# A nanobody against an EfeO-type cupredoxin-like domain

The surface this nanobody covers is made mostly of loops, with exposed nonpolar side chains flanked by arginines. It belongs to the target, a bacterial EfeO-type cupredoxin-like domain-containing protein. Every structure and every verdict on binding here comes from prediction, not measurement.

Target sequence: MARRVLLICCLAAAGCGGGSSSPTTPSTPSAPANPNTITITASGVSPKQLTVAPGSRVLFVNNDTRAHEMASDPHPDHQDCPPINSVGLLNPTQSRETTNLIDVRTCGFHDHQNPDNTSLKGQITVR

Starting nanobody: QVQLVESGGGLVQPGGSLRLSCAASGFTFSNALMNWYRQVPGQGLEWVTSILTSGSTNYADSVKGRFTVSRDNPKSTVSLQMNSLKPEDTGVYYCMAIEKDDLDVEHWGQGTQVTVSS

This is the structural model for those sequences.
């Protein structure tokens, strides 16, 4: 039973009681699994430069204890790459994707609440 | 209603070739970025190539030089010529469209199976 112990819990015993741990059906892909992630910590954004394929979305993850409001450069009009503006305000532990980045260019971004803080600035290059 | 229908998949030996096609309807094809993605067994969904509205193309490093994407706007089709196929290219290939005026929405096809096996 040691091998079935990895089946772990689950069967009739549903002490398994796991709530719904995951959906049972794979869906048709609506977007790629998000390999393109920018993480925010107390040290700033990482990576500071990210290259993505045309049509990608980028996931911003706030692992800092402070809120961050991510926006396209330039401050304050944020019009260079509007898909980045869909990230918006991230409270601690929140994450959100951009919309689809289809224009082949380099897109700068910053924290709208801290627009001069260089540790919170970065670039997404669509190529 | 929007439809993307892939075709041309099949079984081929390593080193062989296949040509995939994606027929599109229900949107303005010439205004869409067209993409090919693949689902490789045991891995996530992987971007393969894009063809922009301008006709400019981009490729994943793993397929560069072997695959060629093209589009025929009058016929609302995008094609993927796959040469020098490897077992690692095995997967379900999906066509995906993003209209330039609706960046919140991705249109996906149902996929076509490509199997590269000796």
């Amino acid at each position: 039973m040691a091998r079935r112990v990895l089946l772990i819990c689950c069967l009739a015993a549903a002490g398994c009681g796991g709530g719904s741990s995951s959906p049972t059906t794979p869906s048709t892909p609506s977007a790629p699994a998000n390999p393109n992630t920018i993480t925010i910590t107390a040290s700033g954004v990482s990576p500071k430069q990210l290259t993505v394929a045309p049509g990608s979305r980028v996931l911003f993850v706030n692992n800092d204890t402070r809120a961050h409001e991510m926006a396209s450069d330039p401050h304050p009009d944020h019009q260079d790459c509007p898909p980045i503006n869909s990230v918006g305000l991230l409270n601690p532990t929140q994450s959100r994707e951009t919309t689809n980045l289809i224009d082949v260019r380099t897109c700068g971004f910053h924290d709208h609440q801290n627009p001069d803080n260089t540790s919170l600035k970065g670039q997404i290059t669509v190529r | 209603q929007v439809q993307l229908v892939e075709s041309g998949g099949g079984l081929v030996q390593p080193g062989g070739s296949l040509r995939l096609s994606c027929a599109a309807s229900g949107f303005t094809f010439s205004n869409a970025l067209m993409n090919w993605y693949r689902q490789v067994p045991g891995q996530g969904l992987e971007w393969v190539t894009s063809i922009l509205t301008s006709g400019s193309t981009n490729y994943a490093d793993s397929v560069k030089g072997r695959f060629t994407v093209s589009r025929d706007n009058p016929k609302s089709t995008v094609s993927l010529q796959m040469n020098s196929l490897k077992p690692e290219d095995t997967g379900v290939y999906y066509c995906m469209a993003i209209e330039k005026d609706d960046l919140d929405v991705e249109h996906w096809g149902q996929g076509t199976q490509v199997t590269v096996s000796s």

Numbering runs sequentially along each chain, without an antibody scheme. In the starting model, target P54 meets binder L33 from the first binding loop (CDR1), W47 from the framework, and S50, L52 and N58 from CDR2. The binder's CDR3 lies against target G55, R57, N100 and I102. Each round edits the current lead, the best design so far, and edited residues always belong to the binder.

## CDR3 beside target R57 and N100

Round 1 combines I98→Q, K100→F and D104→S in CDR3. I98 rests against target G55, N100 and I102, K100 grazes target I102, and the backbone of D104 hydrogen-bonds to target R57. The predicted consequence for complex formation is a large loss. The variant has no reliable placement on the target. Putting a polar amide where isoleucine packs may be costly, but the edits cannot be separated.

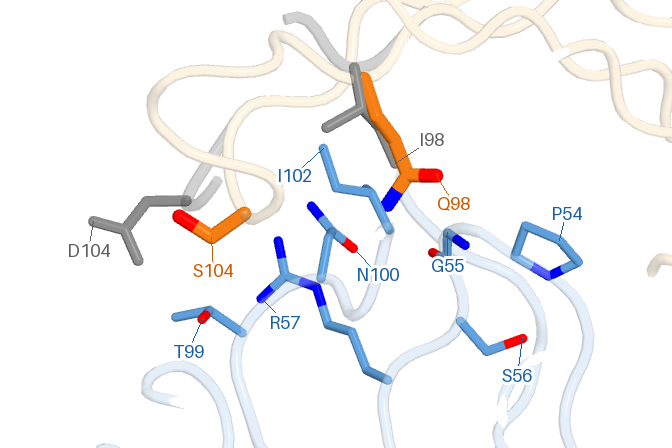
I98→Q and D104→S overlaid on the lead's pose near target G55, R57, N100 and I102, with old side chains gray, new ones orange and target residues blue. Dashes in these pictures mark polar contacts in a single prediction; the text follows the consensus of the predictions, so the two can differ.

Round 2 makes D104→T alone, at the residue whose backbone bonds to target R57. Due to this edit, the predicted interaction is severely undermined. No dependable pose emerges. Threonine has the same backbone atoms to offer as aspartate, so that contact does not explain the result.

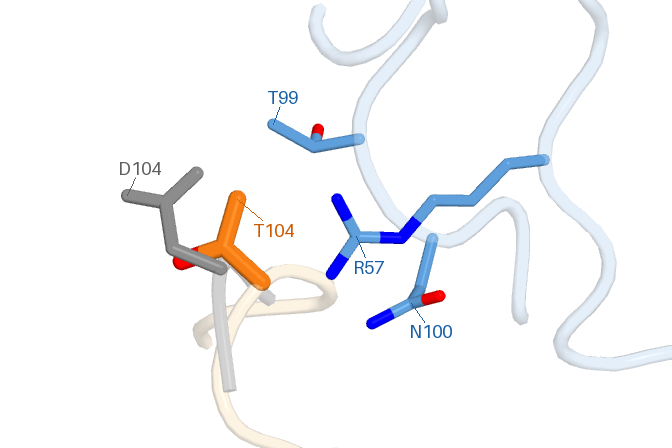
D104→T overlaid on the lead's pose, with target R57, T99 and N100.

Round 3 moves one residue along to V105→R. The valine only brushes target R57 and N100. I'd call this edit a loser for predicted binding, by a wide margin. The model cannot place the variant with confidence, and such faint original contacts give little clue why.

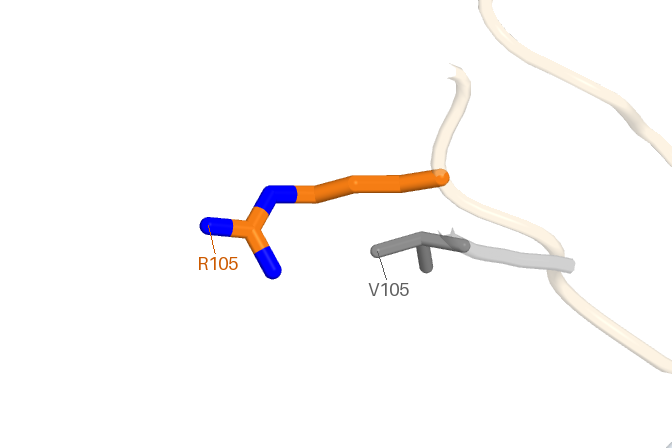
V105→R overlaid on the lead's pose, with no target residue near enough to draw.

## The loops around target P54 and I102

Round 4 brings S50→K, I98→M and L103→R. S50 touches target P54 and hydrogen-bonds to its backbone. I98 and L103 both contact target I102, and the L103 backbone hydrogen-bonds to target N100. For complex formation, the computed result is a large loss, with no trustworthy pose. Long charged side chains may fit poorly at these packed sites, though methionine could also contribute.

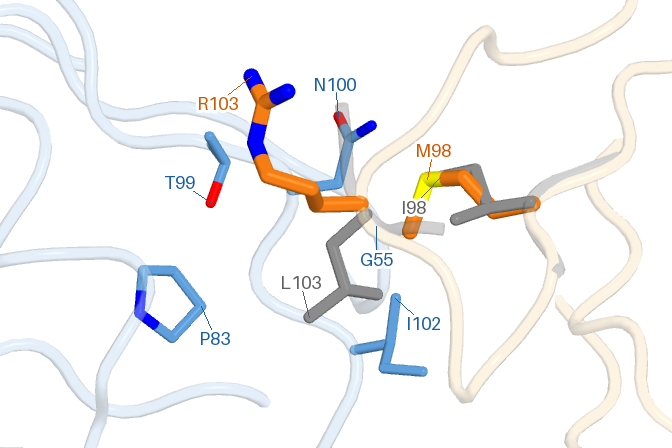
L103→R and I98→M set on the lead's pose, near target G55, P83, N100 and I102.

Round 5 tries N35→D, S50→T and L52→Y. N35, in CDR1, lightly touches target P54, S50 bonds to that proline's backbone, and L52 lies against target P54 and V104. With these edits, the modelled interaction is badly weakened. No clear pose remains to inspect. Crowding around the proline is one possible cause, and the added negative charge is another.

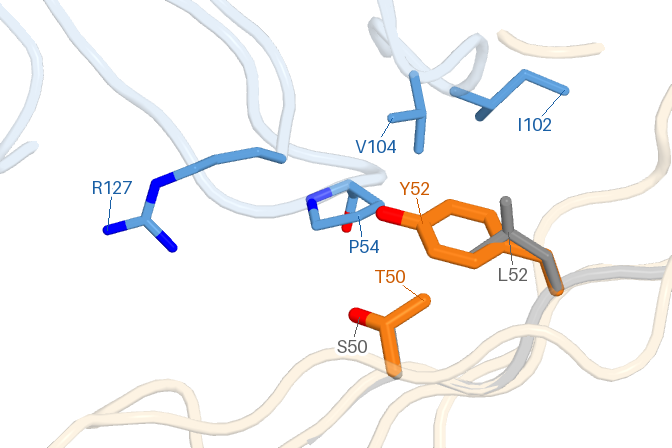
L52→Y and S50→T set on the lead's pose, with target P54, I102, V104 and R127.

Round 6 makes L33→W, L52→W and K100→D. Both leucines touch target P54, with L33 also reaching target I102 and L52 target V104. K100 has only glancing contact with target I102. I'd call this set a heavy loser for predicted binding. Its placement is uncertain, perhaps because tryptophan rings need more room than the leucine sites provide.

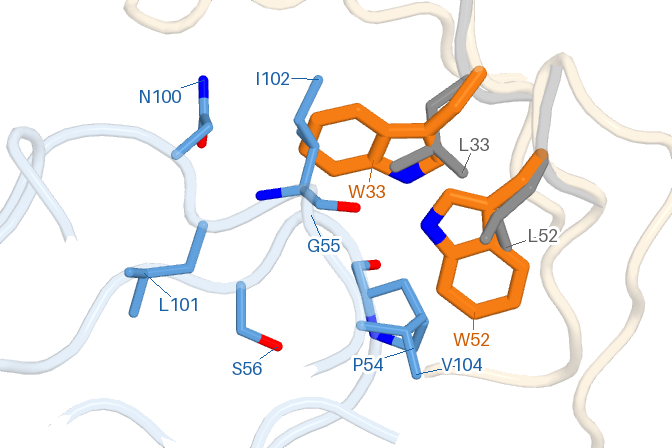
L52→W and L33→W overlaid on the lead's pose, around target P54, G55, I102 and V104.

Round 7 combines L33→F, L52→G and N58→E. All three original residues contact target P54, and N58 also lies against target R127. The expected effect on complex formation is a steep loss. The model settles on no convincing arrangement. Glycine removes the side chain that covers target V104, a plausible cost, but the other edits may share the blame.

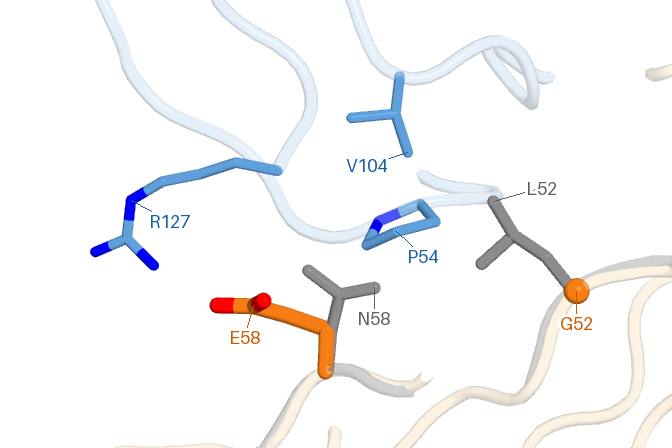
N58→E and L52→G placed on the lead's pose, beside target P54, V104 and R127.

Round 8 introduces L33→I, L103→F and D104→L. L33 sits on target P54 and I102, L103 contacts target I102 and bonds to target N100, and the D104 backbone bonds to target R57. Due to these edits, the predicted interaction is strongly undermined, leaving no reliable pose. Every new side chain is hydrophobic, which suggests that nonpolar character alone is not enough.

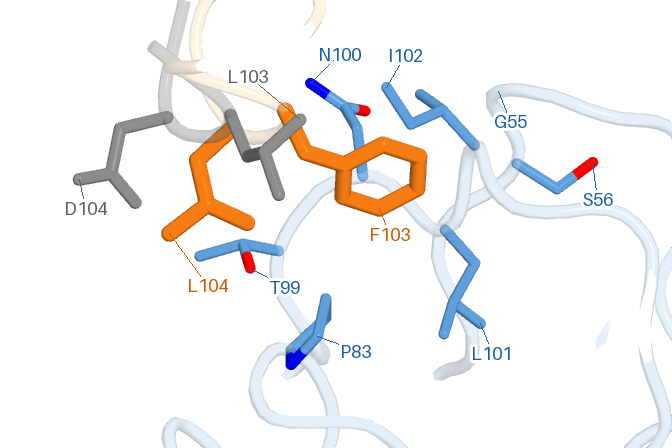
L103→F and D104→L placed on the lead's pose, near target P83, T99, N100 and I102.

Round 9 makes L52→W, N58→Q and E106→H. L52 and N58 flank target P54, while E106, in CDR3, forms a salt bridge with target R57 and touches target N100. I'd judge the combination a major loser for modelled binding. Its contacts cannot be assigned with confidence. Histidine lacks the negative charge that the bridge needs, and tryptophan may again be too bulky.

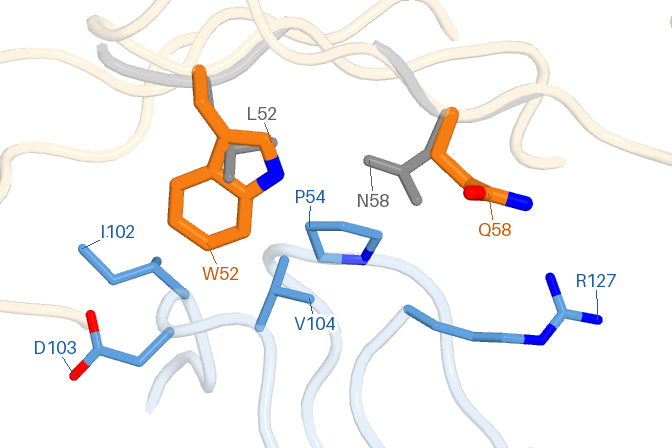
L52→W and N58→Q overlaid on the lead's pose, with target P54, V104 and R127.

Round 10 is the single edit N58→V, at the CDR2 position lying against target P54 and R127. Its predicted consequence for complex formation is a gain, and this variant becomes the current lead. Valine keeps both neighbors, while the pose shifts and binder framework residue Y94 loses contact with target P29. A nonpolar side chain may suit the proline ring and the arginine's hydrocarbon stem better than a short polar amide does.

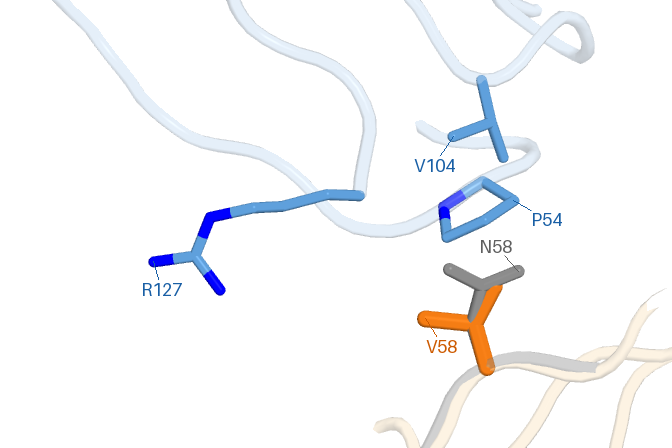
N58→V with the old binder laid onto the new pose, beside target P54, V104 and R127.

## CDR3 and its neighbors at target N100 and I102

Round 11 adds L103→F to the current lead, which now carries V58. L103 packs against target I102 and uses its backbone to hydrogen-bond with target N100, including that residue's main chain. Due to this edit alone, the predicted interaction is sharply undermined. No secure pose is found. A rigid aromatic ring may not fit where leucine does without displacing the bonded backbone.

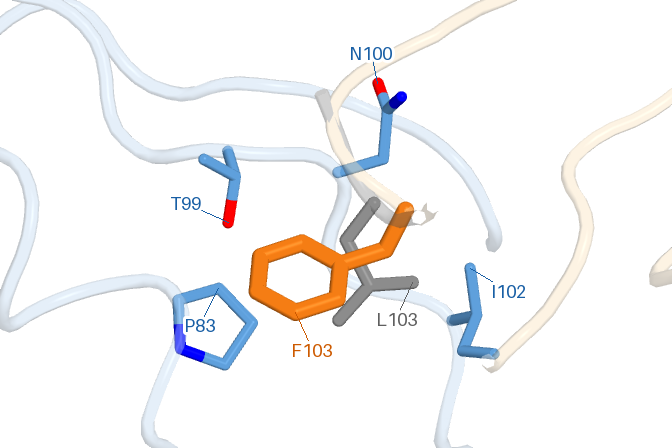
L103→F set on the lead's pose, with target P83, T99, N100 and I102.

Round 12 tries S50→I, D104→H and H107→F. In the current lead, S50 touches target P54, the D104 backbone bonds to target R57, and H107 has no consistent partner on the target. I'd call this trio a big loser for expected binding. The model gives no firm placement. Isoleucine may overfill the serine's space, although nothing here isolates that effect.

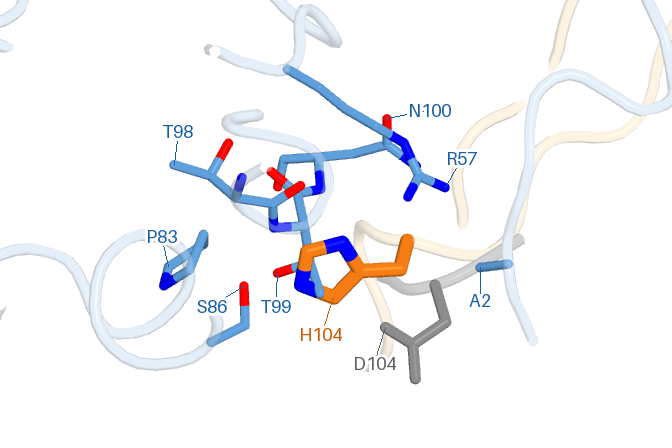
D104→H set on the lead's pose, near target R57, P83, T99 and N100.

Round 13 makes I98→N, L103→K and E106→L. I98 and L103 contact target N100 and I102, and E106 pairs with target R57. The computed outcome for complex formation is a large loss, without a dependable pose. The chemistry is probably mismatched both ways: nonpolar packing residues turn polar, while the arginine's charged partner turns nonpolar.

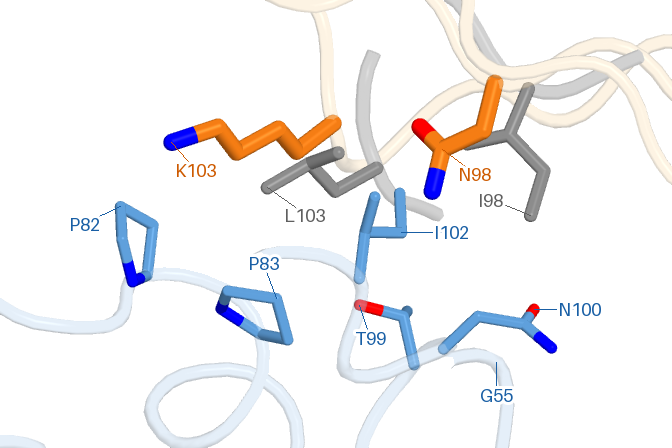
L103→K and I98→N with target G55, P83, N100 and I102.

Round 14 combines L33→F, I98→T and D104→Y. L33 spans target P54 and I102, I98 meets target G55, N100 and I102, and D104 bonds through its backbone to target R57. These edits leave the predicted interaction greatly weakened and the pose unresolved. Enlarging one neighbor of target I102 while shrinking another may spoil the fit, and the tyrosine's share is unknown.

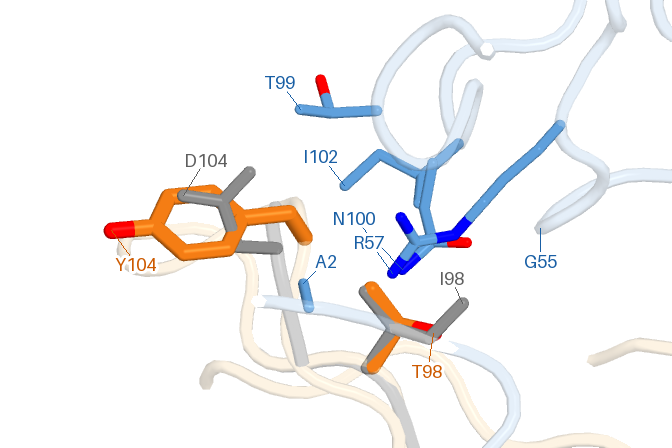
D104→Y and I98→T overlaid on the lead's pose, near target G55, R57, N100 and I102.

## The nonpolar patch and its flanking arginines

Round 15 tests L33→T alone, at the CDR1 leucine that spans target P54 and I102. I'd call it a loser for predicted binding, and by a long way. The variant cannot be placed reliably. Threonine is shorter and more polar, so it probably fails to cover these nonpolar side chains. Tryptophan, phenylalanine and isoleucine here also appear only in losing designs, though always alongside other edits.

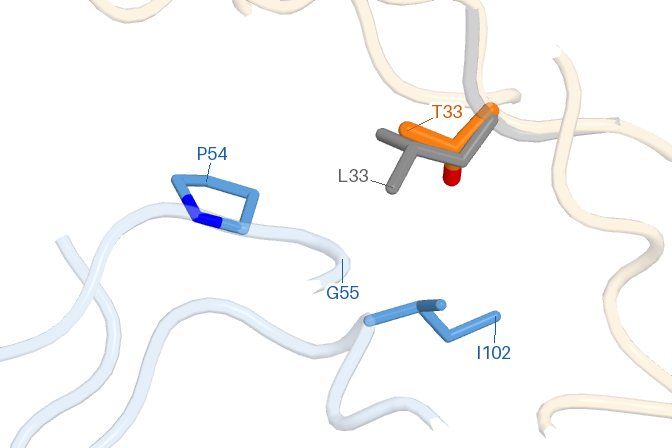
L33→T placed on the lead's pose, with target P54, G55 and I102.

Round 16 brings L52→I, I98→S and V105→I. In the current lead, L52 rests on target V104, I98 contacts target G55, N100 and I102, and V105 skims target A2, R57 and N100. The predicted effect on complex formation is a large loss, with no credible pose. Serine gives up much of the isoleucine's packing surface and is the natural suspect, but the milder edits are not cleared.

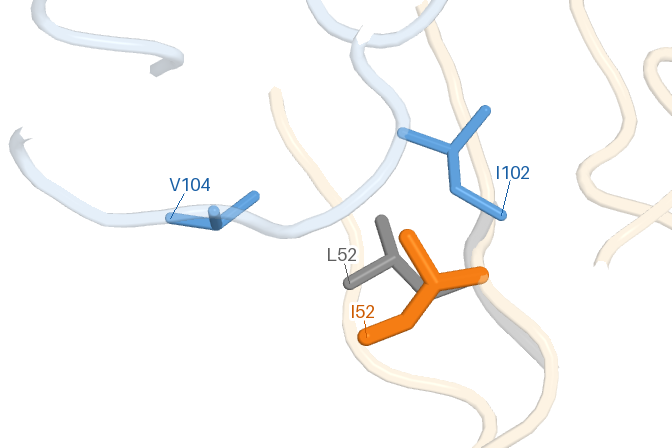
L52→I placed on the lead's pose, beside target I102 and V104.

Round 17 combines V58→R, D104→T and V105→R. V58 lies against target P54 and R127, the D104 backbone bonds to target R57, and V105 skims target A2, R57 and N100. Due to these edits, the predicted interaction is reinforced, and all three pass into the current lead.

The pose shifts. R58 retains target P54 and R127 and also reaches target V104. T104 preserves the backbone bond to target R57, and R105 only brushes target R57 and N100. The long hydrocarbon stem of R58 may add useful packing despite the like charge of target R127, but no edit can be credited separately. D104→T and V105→R each cause a large predicted loss when made alone in the starting design, and their contacts do not explain the difference. Their effects seem to depend on each other, on position 58, or on the altered pose.

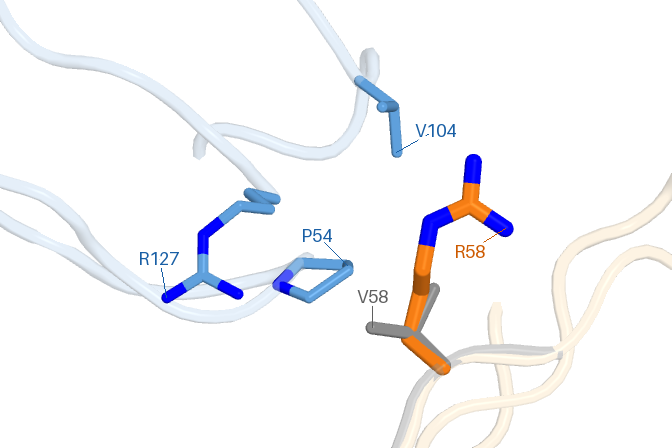
V58→R with the old binder laid onto the new pose, beside target P54, V104 and R127.

## The whole interface

The best design overall is the one from round 17, which differs from the start by N58→R, D104→T and V105→R. Its predicted binding is far better than the starting design's, and its interface is modelled with confidence.

Final nanobody: QVQLVESGGGLVQPGGSLRLSCAASGFTFSNALMNWYRQVPGQGLEWVTSILTSGSTRYADSVKGRFTVSRDNPKSTVSLQMNSLKPEDTGVYYCMAIEKDDLTREHWGQGTQVTVSS

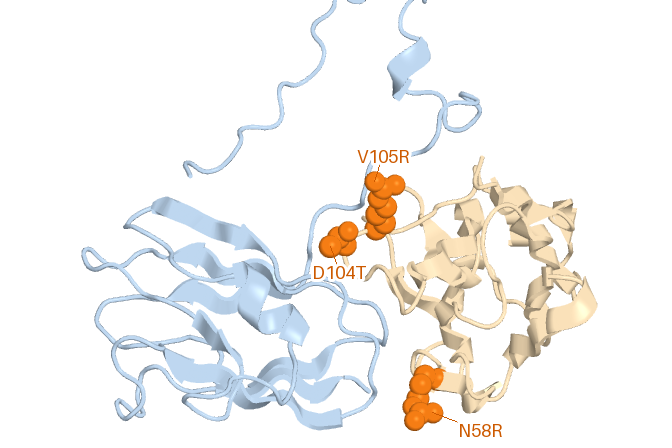
The final complex, with the target pale blue, the binder pale orange and the side chains that differ from the start as orange spheres.

The predictions favor a closely fitted nonpolar cover for target P54, I102 and V104. Binder L33, L52, I98 and L103 supply medium-sized aliphatic side chains, W47 covers target A53 and P54, and the small S50 sits against the proline. The case for leucine is most direct at binder positions 33 and 103, where single edits bring large predicted losses. At binder position 58, a side chain with hydrocarbon surface to offer is favored: valine, or arginine in the company of T104 and R105.

The favored polar contacts come from CDR3. The backbone of binder L103 bonds to target N100, the backbone of binder residue 104 bonds to target R57, and the acidic binder E106 forms a salt bridge with that same arginine.

The predictions argue against aromatic rings at binder positions 33, 52 and 103, polar replacements at 33, 98 and 103, larger residues at 50, and removal of the acid at 106, although most of this evidence comes from combined edits. They also disfavor adding T104 or R105 alone to the starting design, and support those residues only as a set with R58.